The target is the N-acetyltransferase YedL from Bordetella.

Target sequence: MPAAWAAGPTVQVGDNVTLASYYQIRGADCASLRPPLVRIVQPPRLGTATVVQSQGNSGPGGRCAHTAVPVTQIVYRGTQPGQDTVVWEVTHQPRQPASRRDSAAIVVVPRN

Starting nanobody, numbered sequentially along its chain: QVQLQESGGGLVQAGGSLRLSCAASGRTFSITAMGWYRQAPGKEREFVATIDRRGDTTYADSVKGRFTISRDNAKNTVYLQMNSLKPEDTAVYYCAAYPGAALNGYDTDHGYIIYWGQGTQVTVSS

Here is the predicted structure of the unmutated complex.
Amino acid sequence: MPAAWAAGPTVQVGDNVTLASYYQIRGADCASLRPPLVRIVQPPRLGTATVVQSQGNSGPGGRCAHTAVPVTQIVYRGTQPGQDTVVWEVTHQPRQPASRRDSAAIVVVPRN
Amino acid sequence: QVQLQESGGGLVQAGGSLRLSCAASGRTFSITAMGWYRQAPGKEREFVATIDRRGDTTYADSVKGRFTISRDNAKNTVYLQMNSLKPEDTAVYYCAAYPGAALNGYDTDHGYIIYWGQGTQVTVSS
């Protein structure tokens, strides 16, 4: 696999995988803040990518780990085998001076 | 980018043990926690264990007391010691890494991408 492959998930056709989970927590007291907005800018070709807003948990690292917070997630579902790419834009609320683009490379494999 | 490589999977009889390893390479300075998930055929990928930079661990109820996650701070490598294995533990085990910022006020402005490994098969025969 090329170097770009090395960071991305492998998923079987028909399965979901969470590519990213965005939230904002104030570290001093672990209070939840408004989650960032996410917009797909380059959709996948071998699957679907869905932006999901829900109640979730902060990541496992740090003082405020595993804290219930509103999240915005990117969830990928593969539909055909091959290599795929998704690009999305993240914008904090209130708006930051610049939005950030994130991406994932996904390998979709046949279902066993 | 971050690359994760799992190793240590295999076939083992029920009651046996295996130790999985996951080495992270690339831009690893931003990783705040690492962990393990597993996915059995026809099931959703499920959480197994995590460990953060401070060494704090969290386990799924189904593996508490049987599995131990540990970390080699110098190598950005995590291990999963799996004891008293059961056929129900049969799955592909995936390493995950969580980039993020230290919490000096706020967590990250953007949250983080979850980095996944390619998986290693664990098969427990009865």

All structures and binding effects here are computed predictions, not experimental measurements.

## Step 1: Ile113Lys

How does Ile113Lys in the binder's CDR3 affect the thermodynamic favourability of binding? It is predicted to go up. Isoleucine merely rests against target Asp102. Lysine keeps that contact, forms a salt bridge with the aspartate, lies against target Trp88 and hydrogen-bonds to the backbone of target Ser103. Pairing opposite charges probably contributes to the gain, and this variant becomes the current lead.

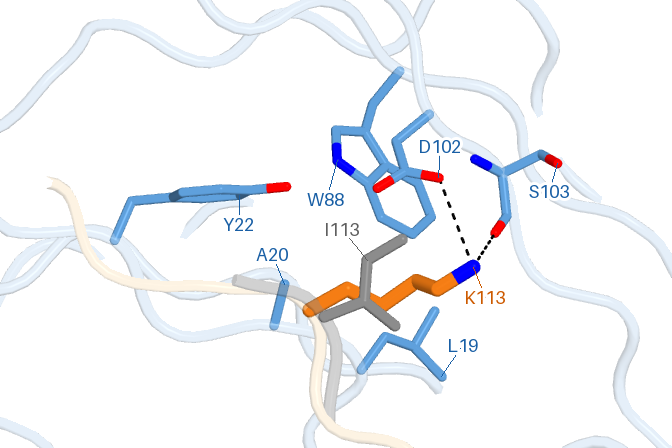
Ile113Lys, with the old side chain gray, the new one orange, and target residues including Trp88, Asp102 and Ser103 blue. Throughout, dashed lines are the polar contacts of just the one model drawn; only those that persist from model to model count as bonds in the text.

## Step 2: Lys113Ser

What does Lys113Ser do to the interaction with the target? It greatly loosens the predicted interaction. No reliable binding arrangement emerges, so serine's contacts are unknown. A short, neutral side chain presumably cannot replace lysine's salt bridge to target Asp102 or its reach to Trp88 and Ser103. Lys113 stays.

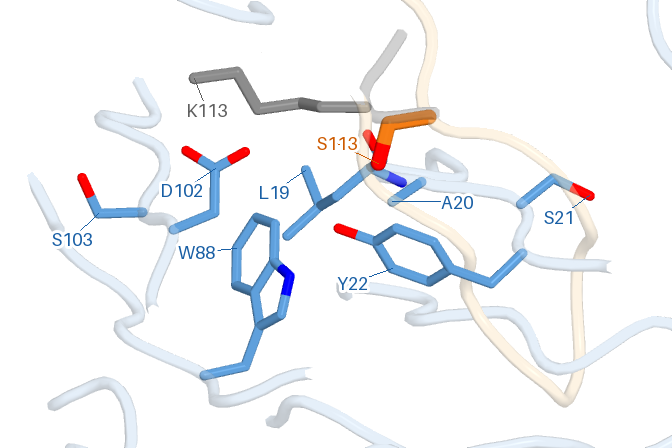
Lys113Ser laid onto the earlier design's pose, near target Trp88, Asp102 and Ser103.

## Step 3: His110Tyr

Is His110Tyr in CDR3 tolerated without loss of affinity? Yes, and predicted affinity even improves. Both rings sit against target Gln24 and His92, but Tyr110 also makes a backbone hydrogen bond with target Tyr23, replacing one from binder Gly111. Nearby, binder Thr108 gains contact with target Gln24, and binder Tyr112 settles against target Ser21. The larger ring may seat the loop better. Tyr110 joins the current lead.

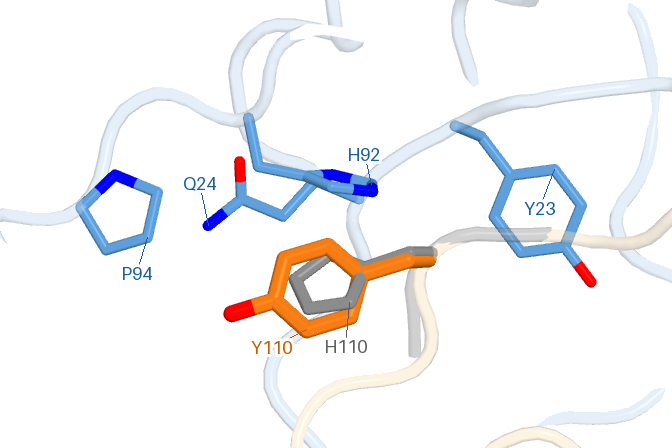
His110Tyr beside target Tyr23, Gln24 and His92.

## Step 4: Asp109Ser

After Asp109Ser in CDR3, does the binder attach better than before? No, it is predicted to attach less well. Serine preserves the backbone hydrogen bond with target Ile25 but loses aspartate's hydrogen bond and packing with target Tyr23. Its hydroxyl is probably a poor stand-in for the longer-reaching carboxylate. Asp109 stays.

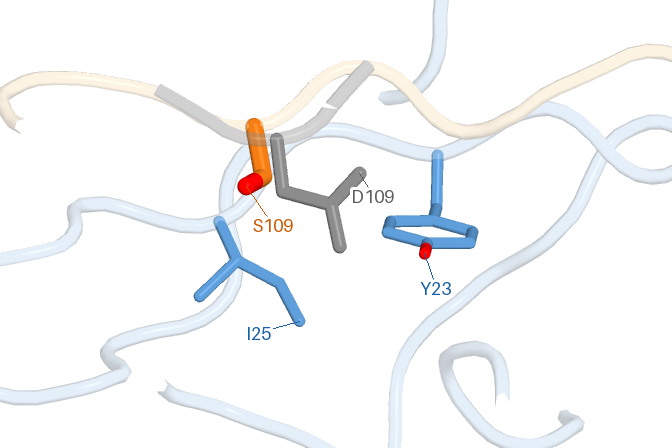
Asp109Ser beside target Tyr23 and Ile25.

## Step 5: Tyr98Gln

True or false: Tyr98Gln in CDR3 strengthens binding? False; predicted binding gets much weaker. Both residues touch target Pro60, so the contacts alone do not explain so large a drop. Aromatic faces stack well against proline rings, and flexible, polar glutamine may offer a poorer surface. Tyr98 is kept.

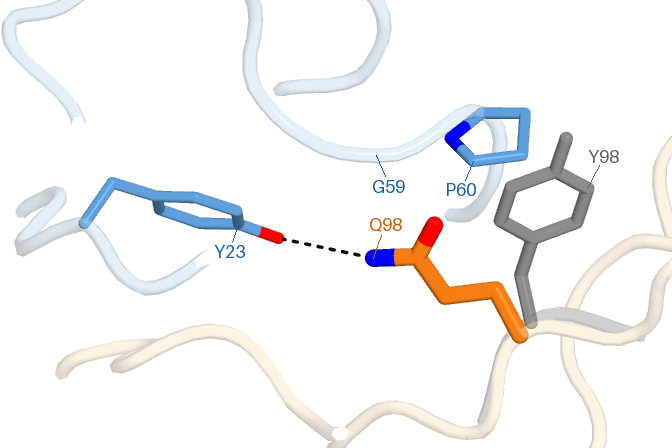
Tyr98Gln near target Tyr23, Gly59 and Pro60.

## Step 6: Gly111Ser

Does Gly111Ser in CDR3 improve binding, or is it a liability? It is predicted to be a severe liability. Glycine only grazes target Ser21, Tyr22 and Tyr23. Serine gains a hydrogen bond to target His92, but the binder shifts, and its framework loses contacts with target Asp15 and Asn16. The loop may need glycine's small size or backbone freedom. Gly111 stays.

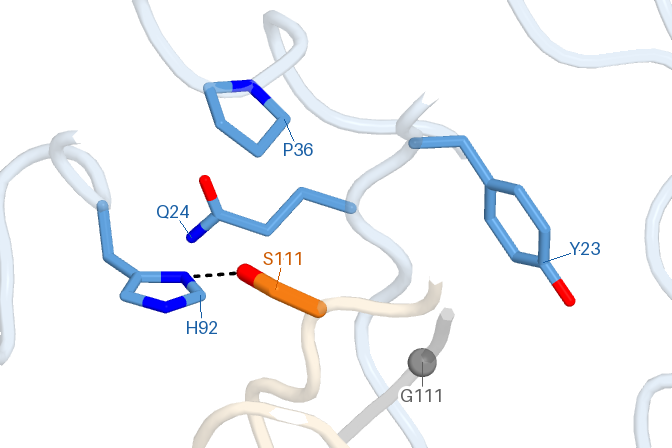
Gly111Ser near target Tyr23, Gln24 and His92, with the old binder laid onto the new pose.

## Step 7: Gly111Tyr

How does Gly111Tyr affect the thermodynamic favourability of binding? It goes down sharply in the prediction. Tyrosine reaches target Pro36 and His92, which glycine does not, yet the binder again moves and gives up the same framework contacts. The added surface apparently cannot make up for a disturbed fit. The current lead is unchanged.

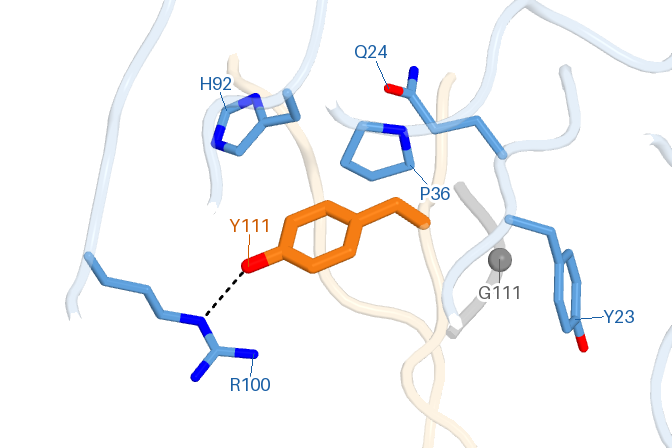
Gly111Tyr near target Pro36 and His92, with the old binder laid onto the new pose.

## Step 8: Thr58Asn

What does Thr58Asn in CDR2 do to the interaction? Nothing notable; the modelled interaction holds. In this comparison, threonine and asparagine both just brush target His66, suggesting that either small polar side chain serves. The current lead keeps Thr58.

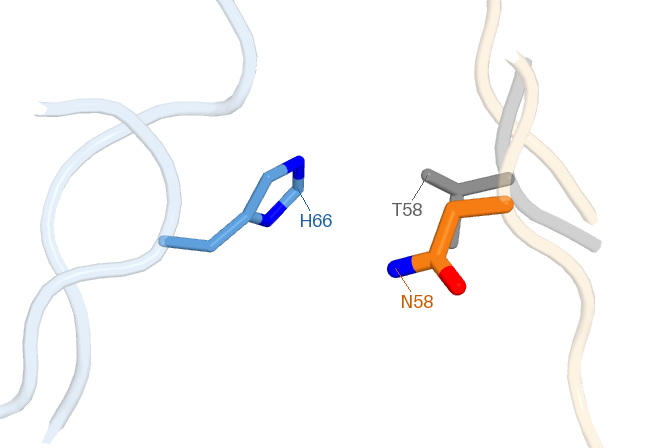
Thr58Asn beside target His66.

## Step 9: Tyr112Phe

Is Tyr112Phe in CDR3 tolerated without loss of affinity? Yes, with predicted affinity about unchanged. Phenylalanine keeps the backbone hydrogen bond with target Ser21 and the packing against target Ser21, Tyr23 and Gly59. Tyrosine's hydroxyl therefore seems dispensable, but removing it brings no gain, and Tyr112 stays.

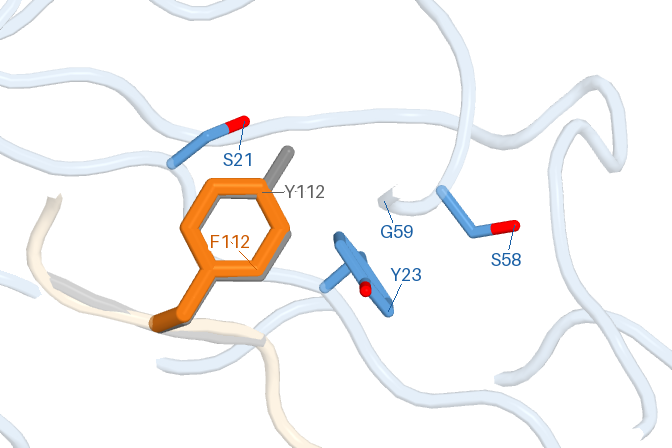
Tyr112Phe among target Ser21, Tyr23 and Gly59.

## Step 10: Tyr106Asn

Does the binder attach better after Tyr106Asn in CDR3? No, it is expected to attach about as before. Tyrosine leans on target Ala28, whereas asparagine finds no lasting partner. Either that contact is worth little, or a new backbone hydrogen bond between binder Asp107 and target Gly27 offsets its loss. Tyr106 is retained.

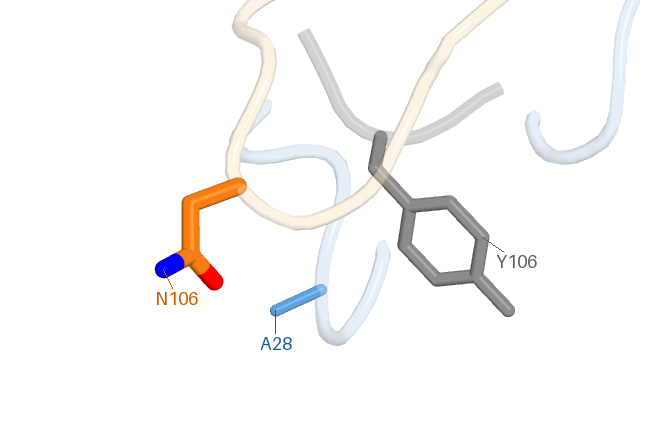
Tyr106Asn near target Ala28, with the old binder laid onto the new pose.

## Step 11: Ala33Tyr

True or false: Ala33Tyr in CDR1 strengthens binding? False; computed binding gets weaker. Tyrosine touches target Pro60 as alanine does, but binder Thr50 loses its contact with that proline, and binder Tyr112 its packing against target Ser21. The large ring probably crowds a site that suits a methyl group. Ala33 stays.

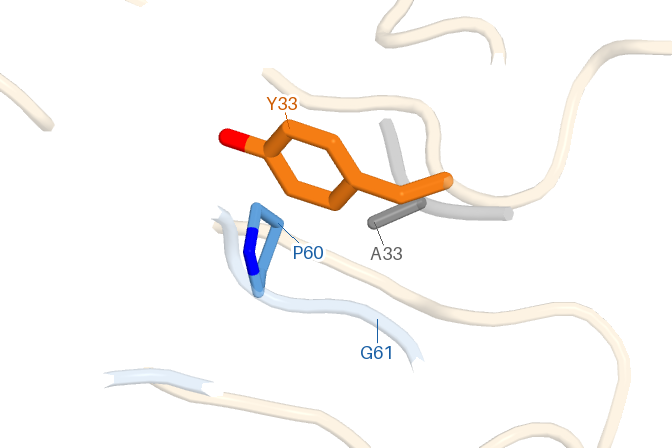
Ala33Tyr beside target Pro60 and Gly61.

## Step 12: Asp109Phe

Does Asp109Phe improve binding, or is it a liability? It is a predicted liability. Phenylalanine keeps the backbone bond with target Ile25 and meets target Gly27 and Cys64, but forfeits the hydrogen bond and packing with target Tyr23. Serine loses these too, which suggests that aspartate's particular interaction matters more than side-chain bulk. Asp109 remains.

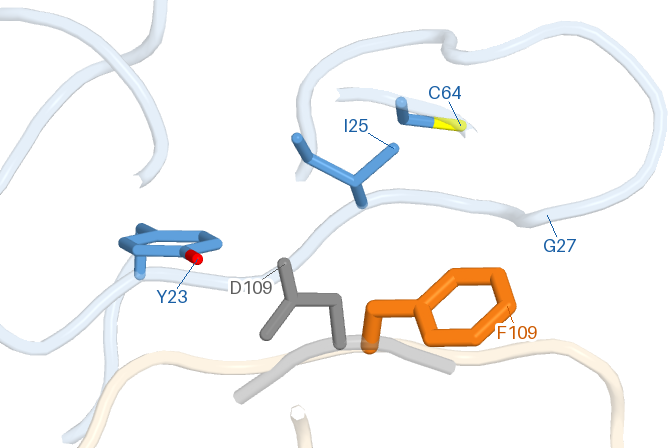
Asp109Phe with target Tyr23, Ile25, Gly27 and Cys64.

## Step 13: Gly111Leu

How is the thermodynamic favourability of binding affected by Gly111Leu? It is predicted to fall steeply. Where glycine only skims the surface, leucine presses against target Tyr22, Gln24, Pro36 and Val90, and the binder is displaced again. Small polar, aromatic and aliphatic replacements all fare badly, suggesting that having a side chain at all is the problem. Gly111 is kept.

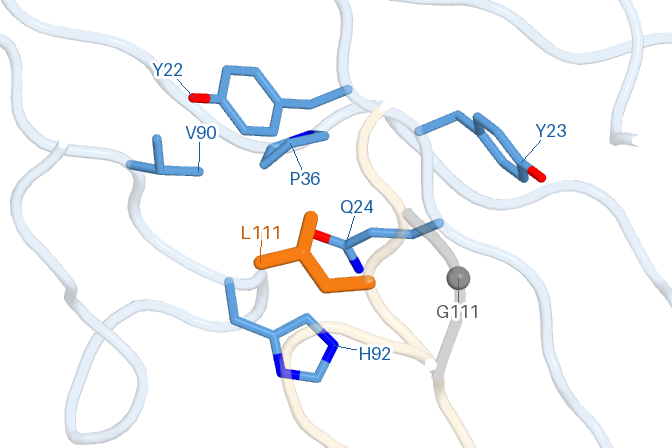
Gly111Leu near target Tyr22, Gln24, Pro36 and Val90, with the old binder laid onto the new pose.

## Step 14: Pro99Val

What does Pro99Val in CDR3 do to the interaction? It tightens the modelled interaction. Neither residue touches the target consistently, so direct contacts do not explain this; removing proline's backbone constraint may let the loop settle better. Binder Asp52 gains contact with target Gly61. The framework contacts lost with the Gly111 substitutions disappear here too, so their loss alone is unlikely to explain those earlier drops. Val99 joins the current lead.

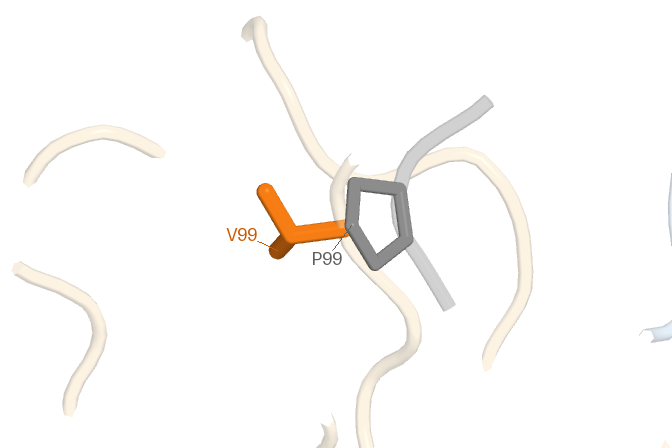
Pro99Val, with no target residue close enough to be drawn.

## Step 15: Thr108Val

Is Thr108Val in CDR3 tolerated without loss of affinity? Yes, computed affinity is essentially unchanged. The two similarly shaped side chains both rest on target Gln24, so this contact apparently does not need threonine's hydroxyl. Thr108 stays.

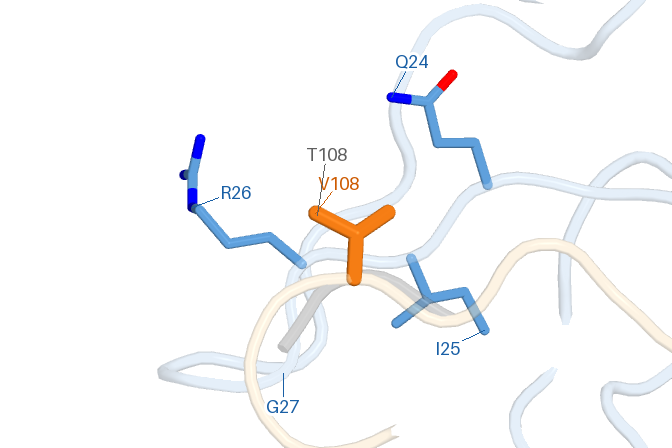
Thr108Val alongside target Gln24, Ile25, Arg26 and Gly27.

## Step 16: Gly105Asn

After Gly105Asn in CDR3, does the binder attach better? No, predicted attachment is about as before. Glycine has only glancing contact with target Gly27 and Arg63, and asparagine makes no persistent contact. Unlike binder position 111, this site seems to have room for a side chain. The current lead keeps Gly105.

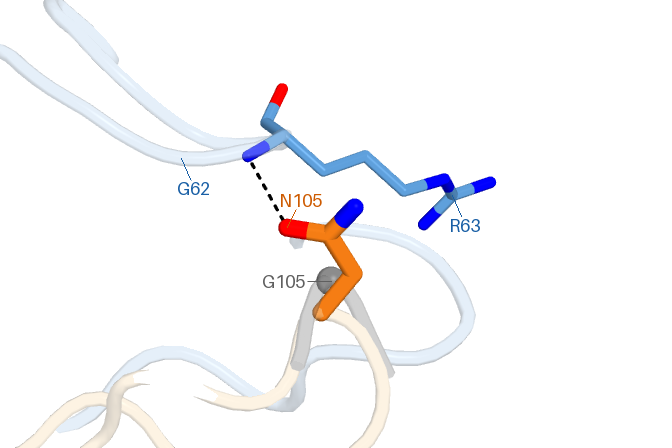
Gly105Asn near target Gly62 and Arg63.

## The resulting design

The best design overall carries Ile113Lys, His110Tyr and Pro99Val. It is predicted to bind far better than the starting nanobody, and its interface is modelled with confidence.

Final sequence: QVQLQESGGGLVQAGGSLRLSCAASGRTFSITAMGWYRQAPGKEREFVATIDRRGDTTYADSVKGRFTISRDNAKNTVYLQMNSLKPEDTAVYYCAAYVGAALNGYDTDYGYKIYWGQGTQVTVSS

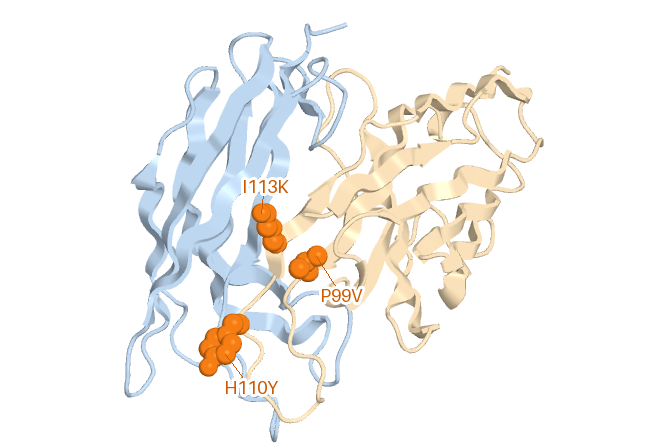
The whole final complex, with the target pale blue, the binder pale orange and the side chains that differ from the start as orange spheres.

## What this target wants

The predictions favour a CDR3 that pairs its backbone with the target's: binder residues 107, 109, 110, 112 and 114 hydrogen-bond to target Gly27, Ile25, Tyr23, Ser21 and Leu19, respectively. The binder's framework Trp116 extends this surface over target Pro9, Val17 and Thr18, though it is not varied here.

Along this stretch, the preferred binder side chains are aspartate at 109 for target Tyr23, tyrosine at 110 against target Gln24 and His92, either tyrosine or phenylalanine at 112, and a positively charged lysine at 113 opposite target Asp102. Around target Pro60, the models favour an aromatic ring at binder position 98 and a small residue at 33. Valine does better than proline at 99, apparently indirectly.

The predictions argue against adding a side chain at binder position 111, crowding 33, or giving up Tyr98, Asp109 or Lys113, even when a replacement brings new contacts. Binder positions 58, 105, 106 and 108 each tolerate the one substitution tried, without predicted gain.